# Shaping a minibinder against a TetR family regulator

The binder covers a largely helical surface on a TetR family transcriptional regulator from Mangrovimonas, where a hydrophobic patch is bordered by charged residues and polar loops.

Target sequence, possibly a single domain: METPELKVVSIYSKGYKKQLLISSSEVITLTSFLKGVIKNEVLVINTNLGVDIYYFAMVDHTNLIVDTFLLLKTSNGQNREEFIIKSLNHQQAIASETQRFFAKLVKNPLLFKSYSKSLAHQIKNYYKPSSTLINELLSLWKMELIKAPHNSSIDSTLLPLIMSLTASNIEEDSQPVVEALIREAMSMRNSN

Starting minibinder, 64 residues: VDLKKFFKSIFKTLDTDNLKPVLNFLKIIIKKSKKNKFTGAEDLEIFLKAVEEFEDEKEEIKKS

This is the structural model for those sequences.
């Protein structure tokens, strides 16, 4: 029996933009609709470098996702020619692209700092311990962040956040004892 | 965006037990389309009405 596989549709602006591609309300609208139609986990990561729409599915939903995004944007008066669209349909392709992206990112410390801040913000908004999708993404990002060159000023928030979240999710159903230990550890980390 | 193709693909995968995400999306897009004078708003309203009628029929069945 086949199982759903991690997939992503990535959407970028062709030109330089200082603003996010979509508003926070548009993220909510897009996420809610796609979850309803795809009937599986969907996560919209909206950062200063573009929009990544991660999902689990048995089949490729690129056309649905792209049409939904474009309909949302053309109803606001934007043209489809303003965007670059990429689609990856399995975990290994996504892992390879993630590695390539971070390898480029570490070569640009200011962009890396900016992206890390954006991604940390998105993780805080979307994290649920029960989400298989976010936990797979955290594992991918953690792998690349650990490999990144030693520079504490660039990644002062993202890697610690991911480490704390992945530690809290190491057991399938870690109830009161694990939660108490994690709360203690996070209190020590966040205190001066 | 080809609206016919788009809605045909949605109806193939549509969860008849939960139409609210589709209804909410259509209402938002219709509101934005009217505000921006986007052509195609009338076609979107036709699709919204069709989904609402389907939802109303489903609710009547549940009450019986």
């Amino acid at each position: 029996m086949e199982t759903p596989e991690l997939k992503v549709v990535s959407i970028y602006s062709k030109g330089y933009k200082k603003q996010l591609l979509i508003s926070s309300s548009e993220v909510i609208t897009l996420t809610s609709f796609l979850k309803g139609v795809i009937k599986n986990e969907v996560l919209v990561i909206n950062t200063n470098l573009g929009v990544d729409i991660y999902y689990f599915a048995m089949v490729d939903h690129t056309n649905l996702i792209v049409d939904t995004f474009l309909l949302l944007k053309t109803s606001n008066g934007q043209n489809r020619e303003e965007f670059i669209i990429k689609s990856l349909n399995h975990q290994q392709a996504i892992a390879s692209e993630t590695q390539r992206f971070f390898a480029k990112l570490v070569k640009n410390p200011l962009l890396f700092k900016s992206y890390s801040k954006s991604l940390a913000h998105q993780i805080k908004n979307y994290y649920k311990p029960s989400s298989t999708l976010i936990n797979e993404l955290l594992s991918l990002w953690k792998m690349e962040l650990i490999k990144a060159p030693h520079n504490s000023s660039i990644d002062s928030t993202l890697l610690p956040l991911i480490m704390s979240l992945t530690a809290s999710n190491i057991e399938e159903d870690s109830q009161p004892v694990v939660e108490a230990l994690i709360r203690e550890a996070m209190s020590m980390r966040n205190s001066n | 965006v080809d609206l016919k193709k788009f809605f045909k693909s949605i109806f193939k995968t549509l969860d008849t037990d939960n139409l609210k995400p589709v209804l909410n999306f259509l209402k938002i897009i219709i509101k934005k389309s009217k505000k921006n004078k986007f052509t195609g708003a009338e076609d979107l309203e036709i699709f919204l009405k069709a989904v609402e009628e389907f939802e109303d029929e489903k609710e009547e069945i549940k009450k019986s």

The binder's first helix lays L3, F6 and I10 on the patch, and its second adds V22, F25 and I29. Together they cover the target's F33, T68, L71 and L72. At the edges, binder K32 forms a salt bridge with target E26, and binder T13 and D15 meet target K39.

All structures and binding effects here are computational predictions, not experimental measurements. Each variant is made from the running best, initially the starting design, and compared with it.

## Variant 1

L3F, in the first helix, is expected to hurt. Leucine rests against target L71, whereas the phenylalanine variant cannot be placed reliably on the target. A rigid aromatic ring may fit this edge poorly.

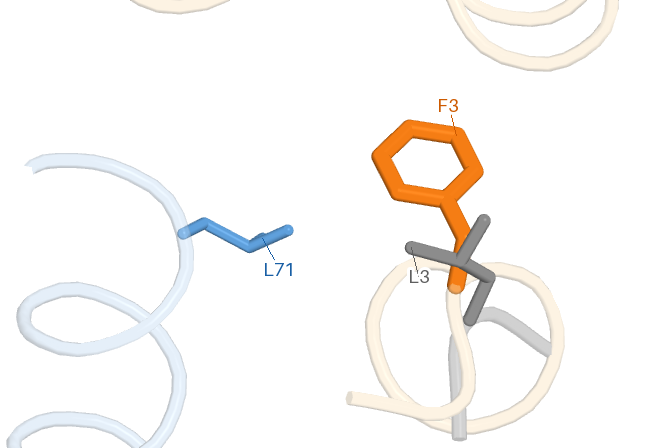
L3F beside target L71, with the old side chain gray, the new one orange and target residues blue. In every panel, a dashed line is a polar contact in that particular model; the discussion ignores those that don't recur across predictions.

## Variant 2

With K5S, T13S, I29A and S33A, the modelled interface deteriorates sharply. Originally, T13 makes a backbone hydrogen bond to target K39 and I29 covers target L72, while K5 and S33 offer little contact. No dependable binding geometry remains. Alanine at 29 removes hydrophobic bulk, but its effect is not isolated.

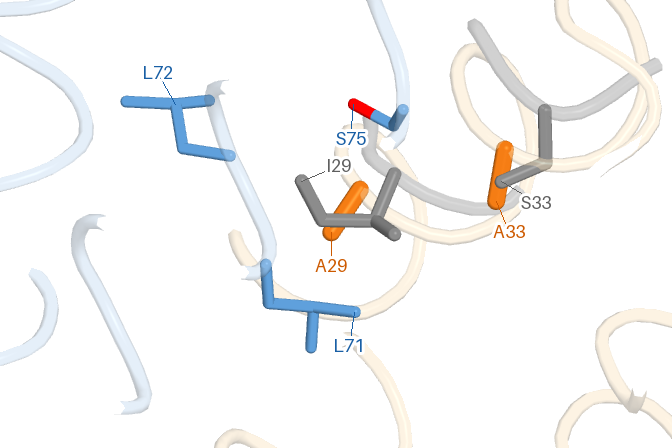
I29A and S33A near target L71, L72 and S75, with the variant laid onto the earlier pose.

## Variant 3

The combination V1I, L14E, I29P and K32R underperforms badly in silico, leaving the binder's placement uncertain. It alters residues that meet target D67, L70, L71, L72 and E26. Proline is a plausible culprit because it interrupts backbone hydrogen bonding within the second helix.

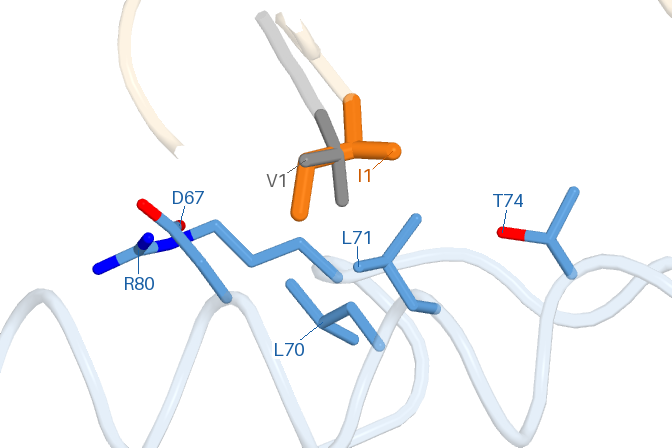
V1I with target D67, L70, L71, T74 and R80.

## Variant 4

V1K, I10V, L14M and V22I make the modelled interaction weaker. Lysine gives up the terminal valine's packing on target D67, L70 and L71. V10 retains contact with target F33, but I22 only grazes it. New contacts from M14 and T13 to target V37 apparently do not compensate.

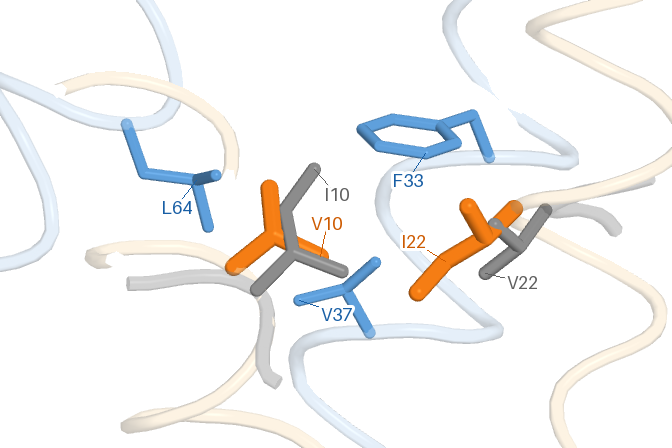
I10V and V22I with target F33, V37 and L64.

## Variant 5

Together, V1M, L3M, D15W and P21V are expected to hurt greatly. V1 and L3 originally share target L71, D15 lies against target K39, and P21 against target G36. The variant yields no trustworthy complex, so contacts cannot single out a cause.

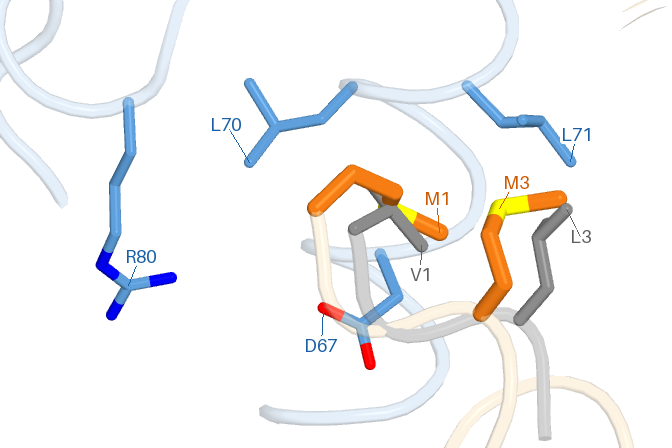
V1M and L3M with target D67, L70, L71 and R80.

## Variant 6

The design carrying S9I, L14Y, P21Y and S33K underperforms in silico. Of the original residues, only P21 sits firmly against the target, at G36. Every replacement adds bulk and might crowd the rim, although the new arrangement is too uncertain to tell.

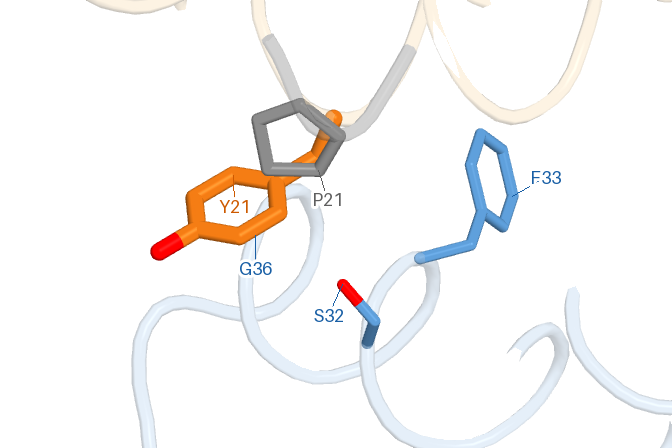
P21Y with target S32, F33 and G36.

## Variant 7

With F6W, in the first helix, the modelled interface improves greatly. Phenylalanine lies against target F33, D67, T68 and L71. Tryptophan keeps the packing on F33, D67 and L71 and forms a hydrogen bond to T68. Its indole probably suits this site by offering both a broad hydrophobic face and an NH for the threonine hydroxyl.

Elsewhere, binder I10 and T13 gain contact with target V37, and binder N18 with target G36. F6W is carried forward in the new running best.

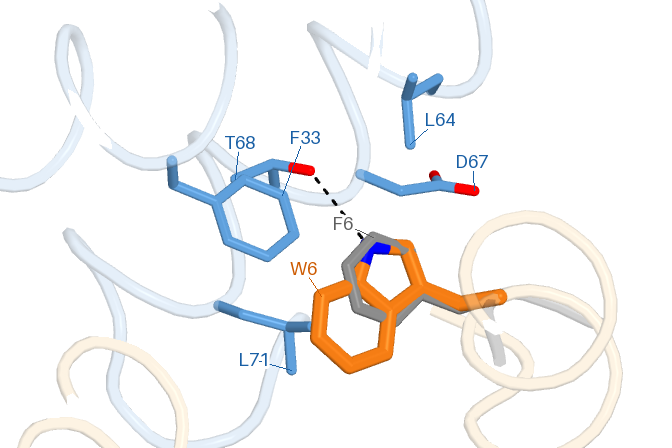
F6W with target F33, L64, D67, T68 and L71.

## Variant 8

P21L, F25W, N36D and F38L leave the modelled interaction much weaker, with no well-defined placement. In the running best, P21 meets target S32, N36 and F38 skim target S75, and F25 nestles among target T29, F33, T68 and L72. Tryptophan may be too large for that central site, though the other replacements could contribute.

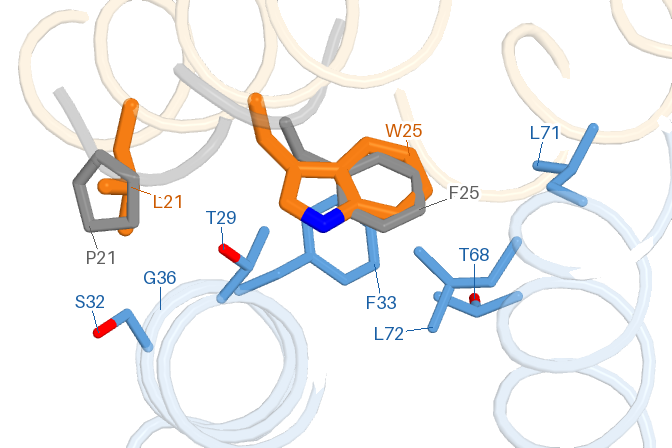
F25W and P21L with target residues including T29, S32, F33, T68 and L72.

## Variant 9

F47L, in the third helix, underperforms in silico. Neither side chain holds a contact with the target, yet the interface shifts. Binder T13 loses its hydrogen bond to target K39 and binder N18 leaves target G36, while packing appears elsewhere. F47 may support the fold that positions the binding helices.

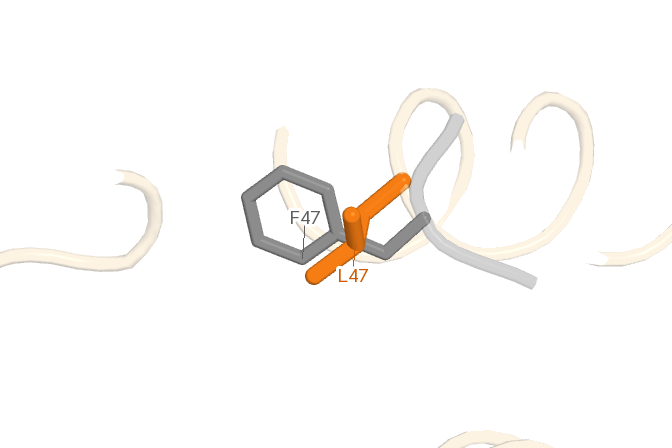
F47L, with no target residue close enough to be drawn.

## Variant 10

After I10V, T13A, N36A and F54A, the modelled interface deteriorates markedly. V10 keeps target F33 but loses target V37, and A13 gives up both firm V37 packing and the hydrogen bond to target K39. A36 settles against target S75. Position 54 stays off the interface, so any effect there is probably on the fold.

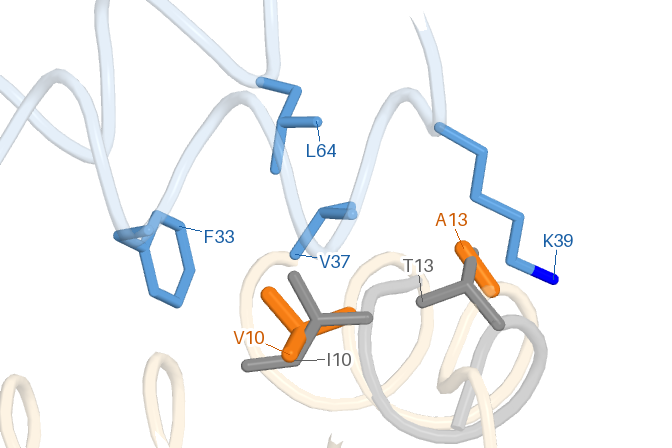
I10V and T13A with target F33, V37, K39 and L64.

## Variant 11

I10V alone is expected to hurt. Valine, one carbon smaller, still reaches target F33 but misses V37, and binder N18 loses its packing on target G36. Isoleucine's extra reach appears to let the first helix span both hydrophobic residues.

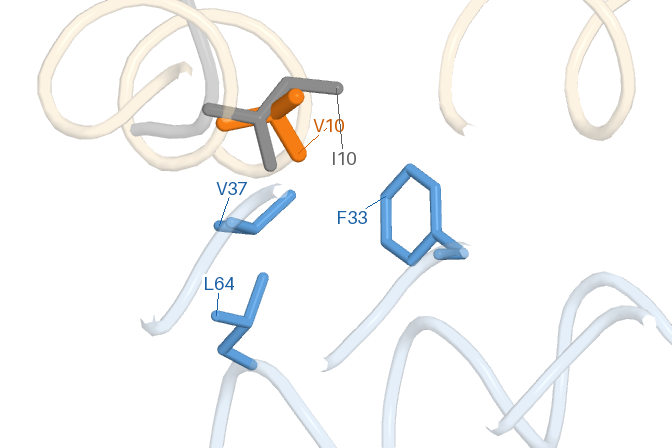
I10V with target F33, V37 and L64.

## Variant 12

S9D, D15E, N18G and I29A together underperform severely in silico. None of the new residues engages the target consistently. Gone are D15's salt bridge to target K39, N18's hydrogen bond to the backbone of target G36, and I29's packing on target L71 and L72. Binder D17 pairs with K39 instead, seemingly too little to offset these losses.

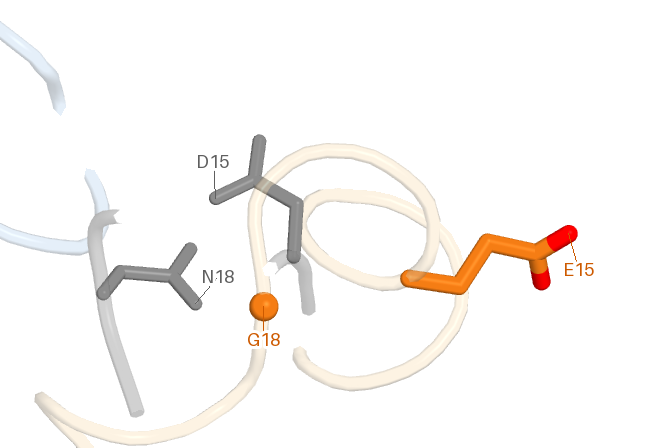
N18G and D15E, with the old binder laid onto the new pose and no target residue near enough to draw.

## Variant 13

With I10F, T13W, F25M and N36L, the modelled interaction gets far weaker. F10, W13 and M25 reach additional target residues, respectively L64, H61 and L30. However, binder V1 leaves target D67 and L70, and binder K32 loses its salt bridge to target E26. The new packing may come at the cost of how the whole binder sits.

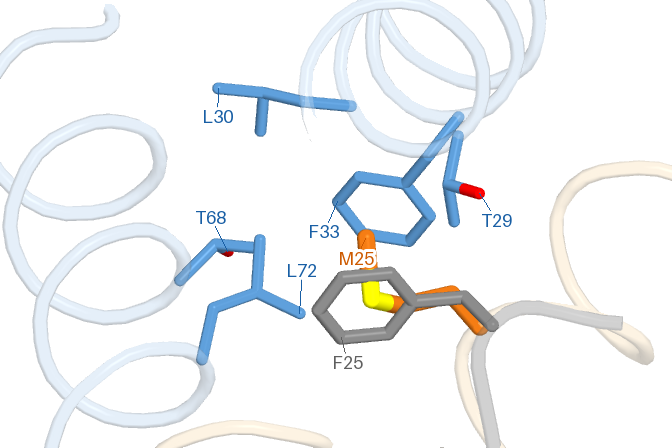
F25M with target T29, L30, F33, T68 and L72.

## Variant 14

D15K, in the loop after the first helix, is expected to hurt substantially. Reversing the charge removes the salt bridge to target K39, and the new lysine finds no lasting partner. Binder T13 also loses its hydrogen bond to K39. Although binder D17 takes over the salt bridge, aspartate at 15 appears to anchor this loop better.

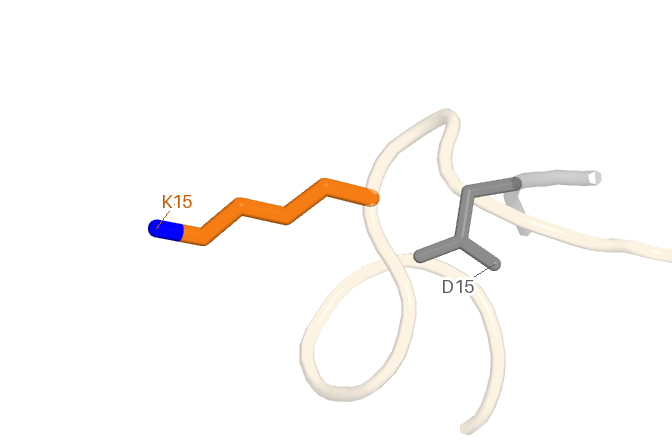
D15K, with the old binder laid onto the new pose and no target residue within drawing range.

## Variant 15

The design with L3R, S9E, T13S and F38S outperforms the running best in silico. R3 trades leucine's contact with target L71 for hydrogen bonds to the backbone of target S75 and N76. S38 also bonds to S75, which phenylalanine only brushed. E9 lies more fully against target L64, and S13 preserves threonine's contacts with target V37 and K39.

Polar partners plausibly suit the target's loop, but no single replacement can take the credit. All four are carried forward.

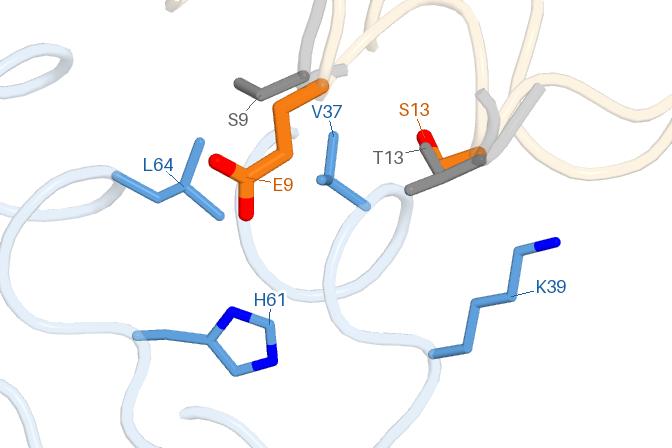
T13S and S9E with target V37, K39, H61 and L64.

## Variant 16

R3E makes the modelled interaction weaker. Glutamate rests on target L71 and, unlike arginine, cannot donate side-chain hydrogen bonds to the backbone of target S75 and N76. Binder V1 also loses its packing and backbone hydrogen bond with target G77, suggesting that arginine helps hold the binder's terminus against this loop.

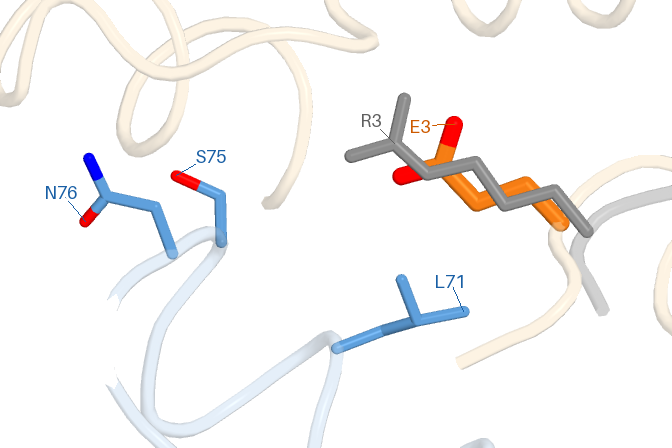
R3E with target L71, S75 and N76.

## Variant 17

With R3K, I10A, S13G and N18A, the modelled interface deteriorates steeply. K3 lies on target L71 without arginine's loop bonds, so positive charge alone seems insufficient to keep them. The three smaller residues surrender packing on target F33 and V37 and hydrogen bonds to target G36 and K39.

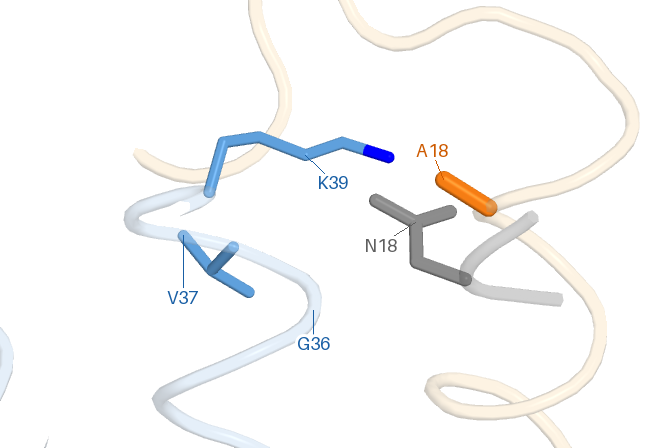
N18A with target G36, V37 and K39.

## What this target wants from a binder

The overall best is variant 15, which carries L3R, F6W, S9E, T13S and F38S and far outperforms the start in silico, with a confidently predicted interface.

Final sequence: VDRKKWFKEIFKSLDTDNLKPVLNFLKIIIKKSKKNKSTGAEDLEIFLKAVEEFEDEKEEIKKS

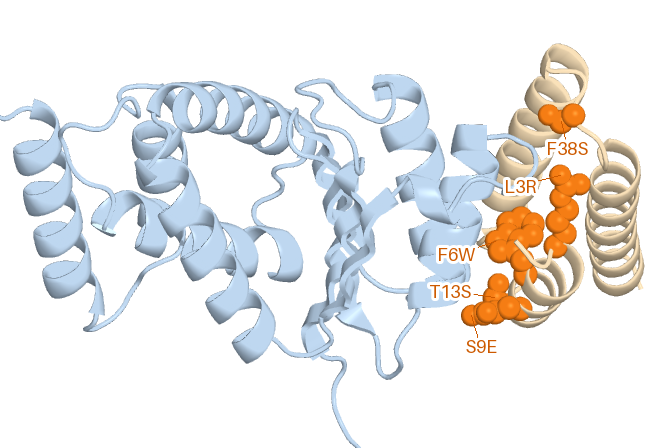
The final complex, with the target pale blue, the binder pale orange and side chains that differ from the start as orange spheres.

The predictions favor a hydrophobic center over target F33, V37, L71 and L72. The clearest preferences are tryptophan at binder position 6, which also bonds to target T68, and isoleucine at 10. Binder V1, V22, F25 and I29 complete the packing, though none is tested alone.

Around the rim, they favor matched polar groups: aspartate at 15 for target K39 and arginine at 3 for the backbone of target S75 and N76. Binder N18, K32 and S38 supply partners for target G36, E26 and S75, with less direct evidence of their worth.

The models argue against reversing the charge at 3 or 15, placing phenylalanine at 3, shortening I10, or trimming F47 despite its lack of target contact. Proline within the second helix and several bulky additions at once also appear only in designs predicted to bind less well.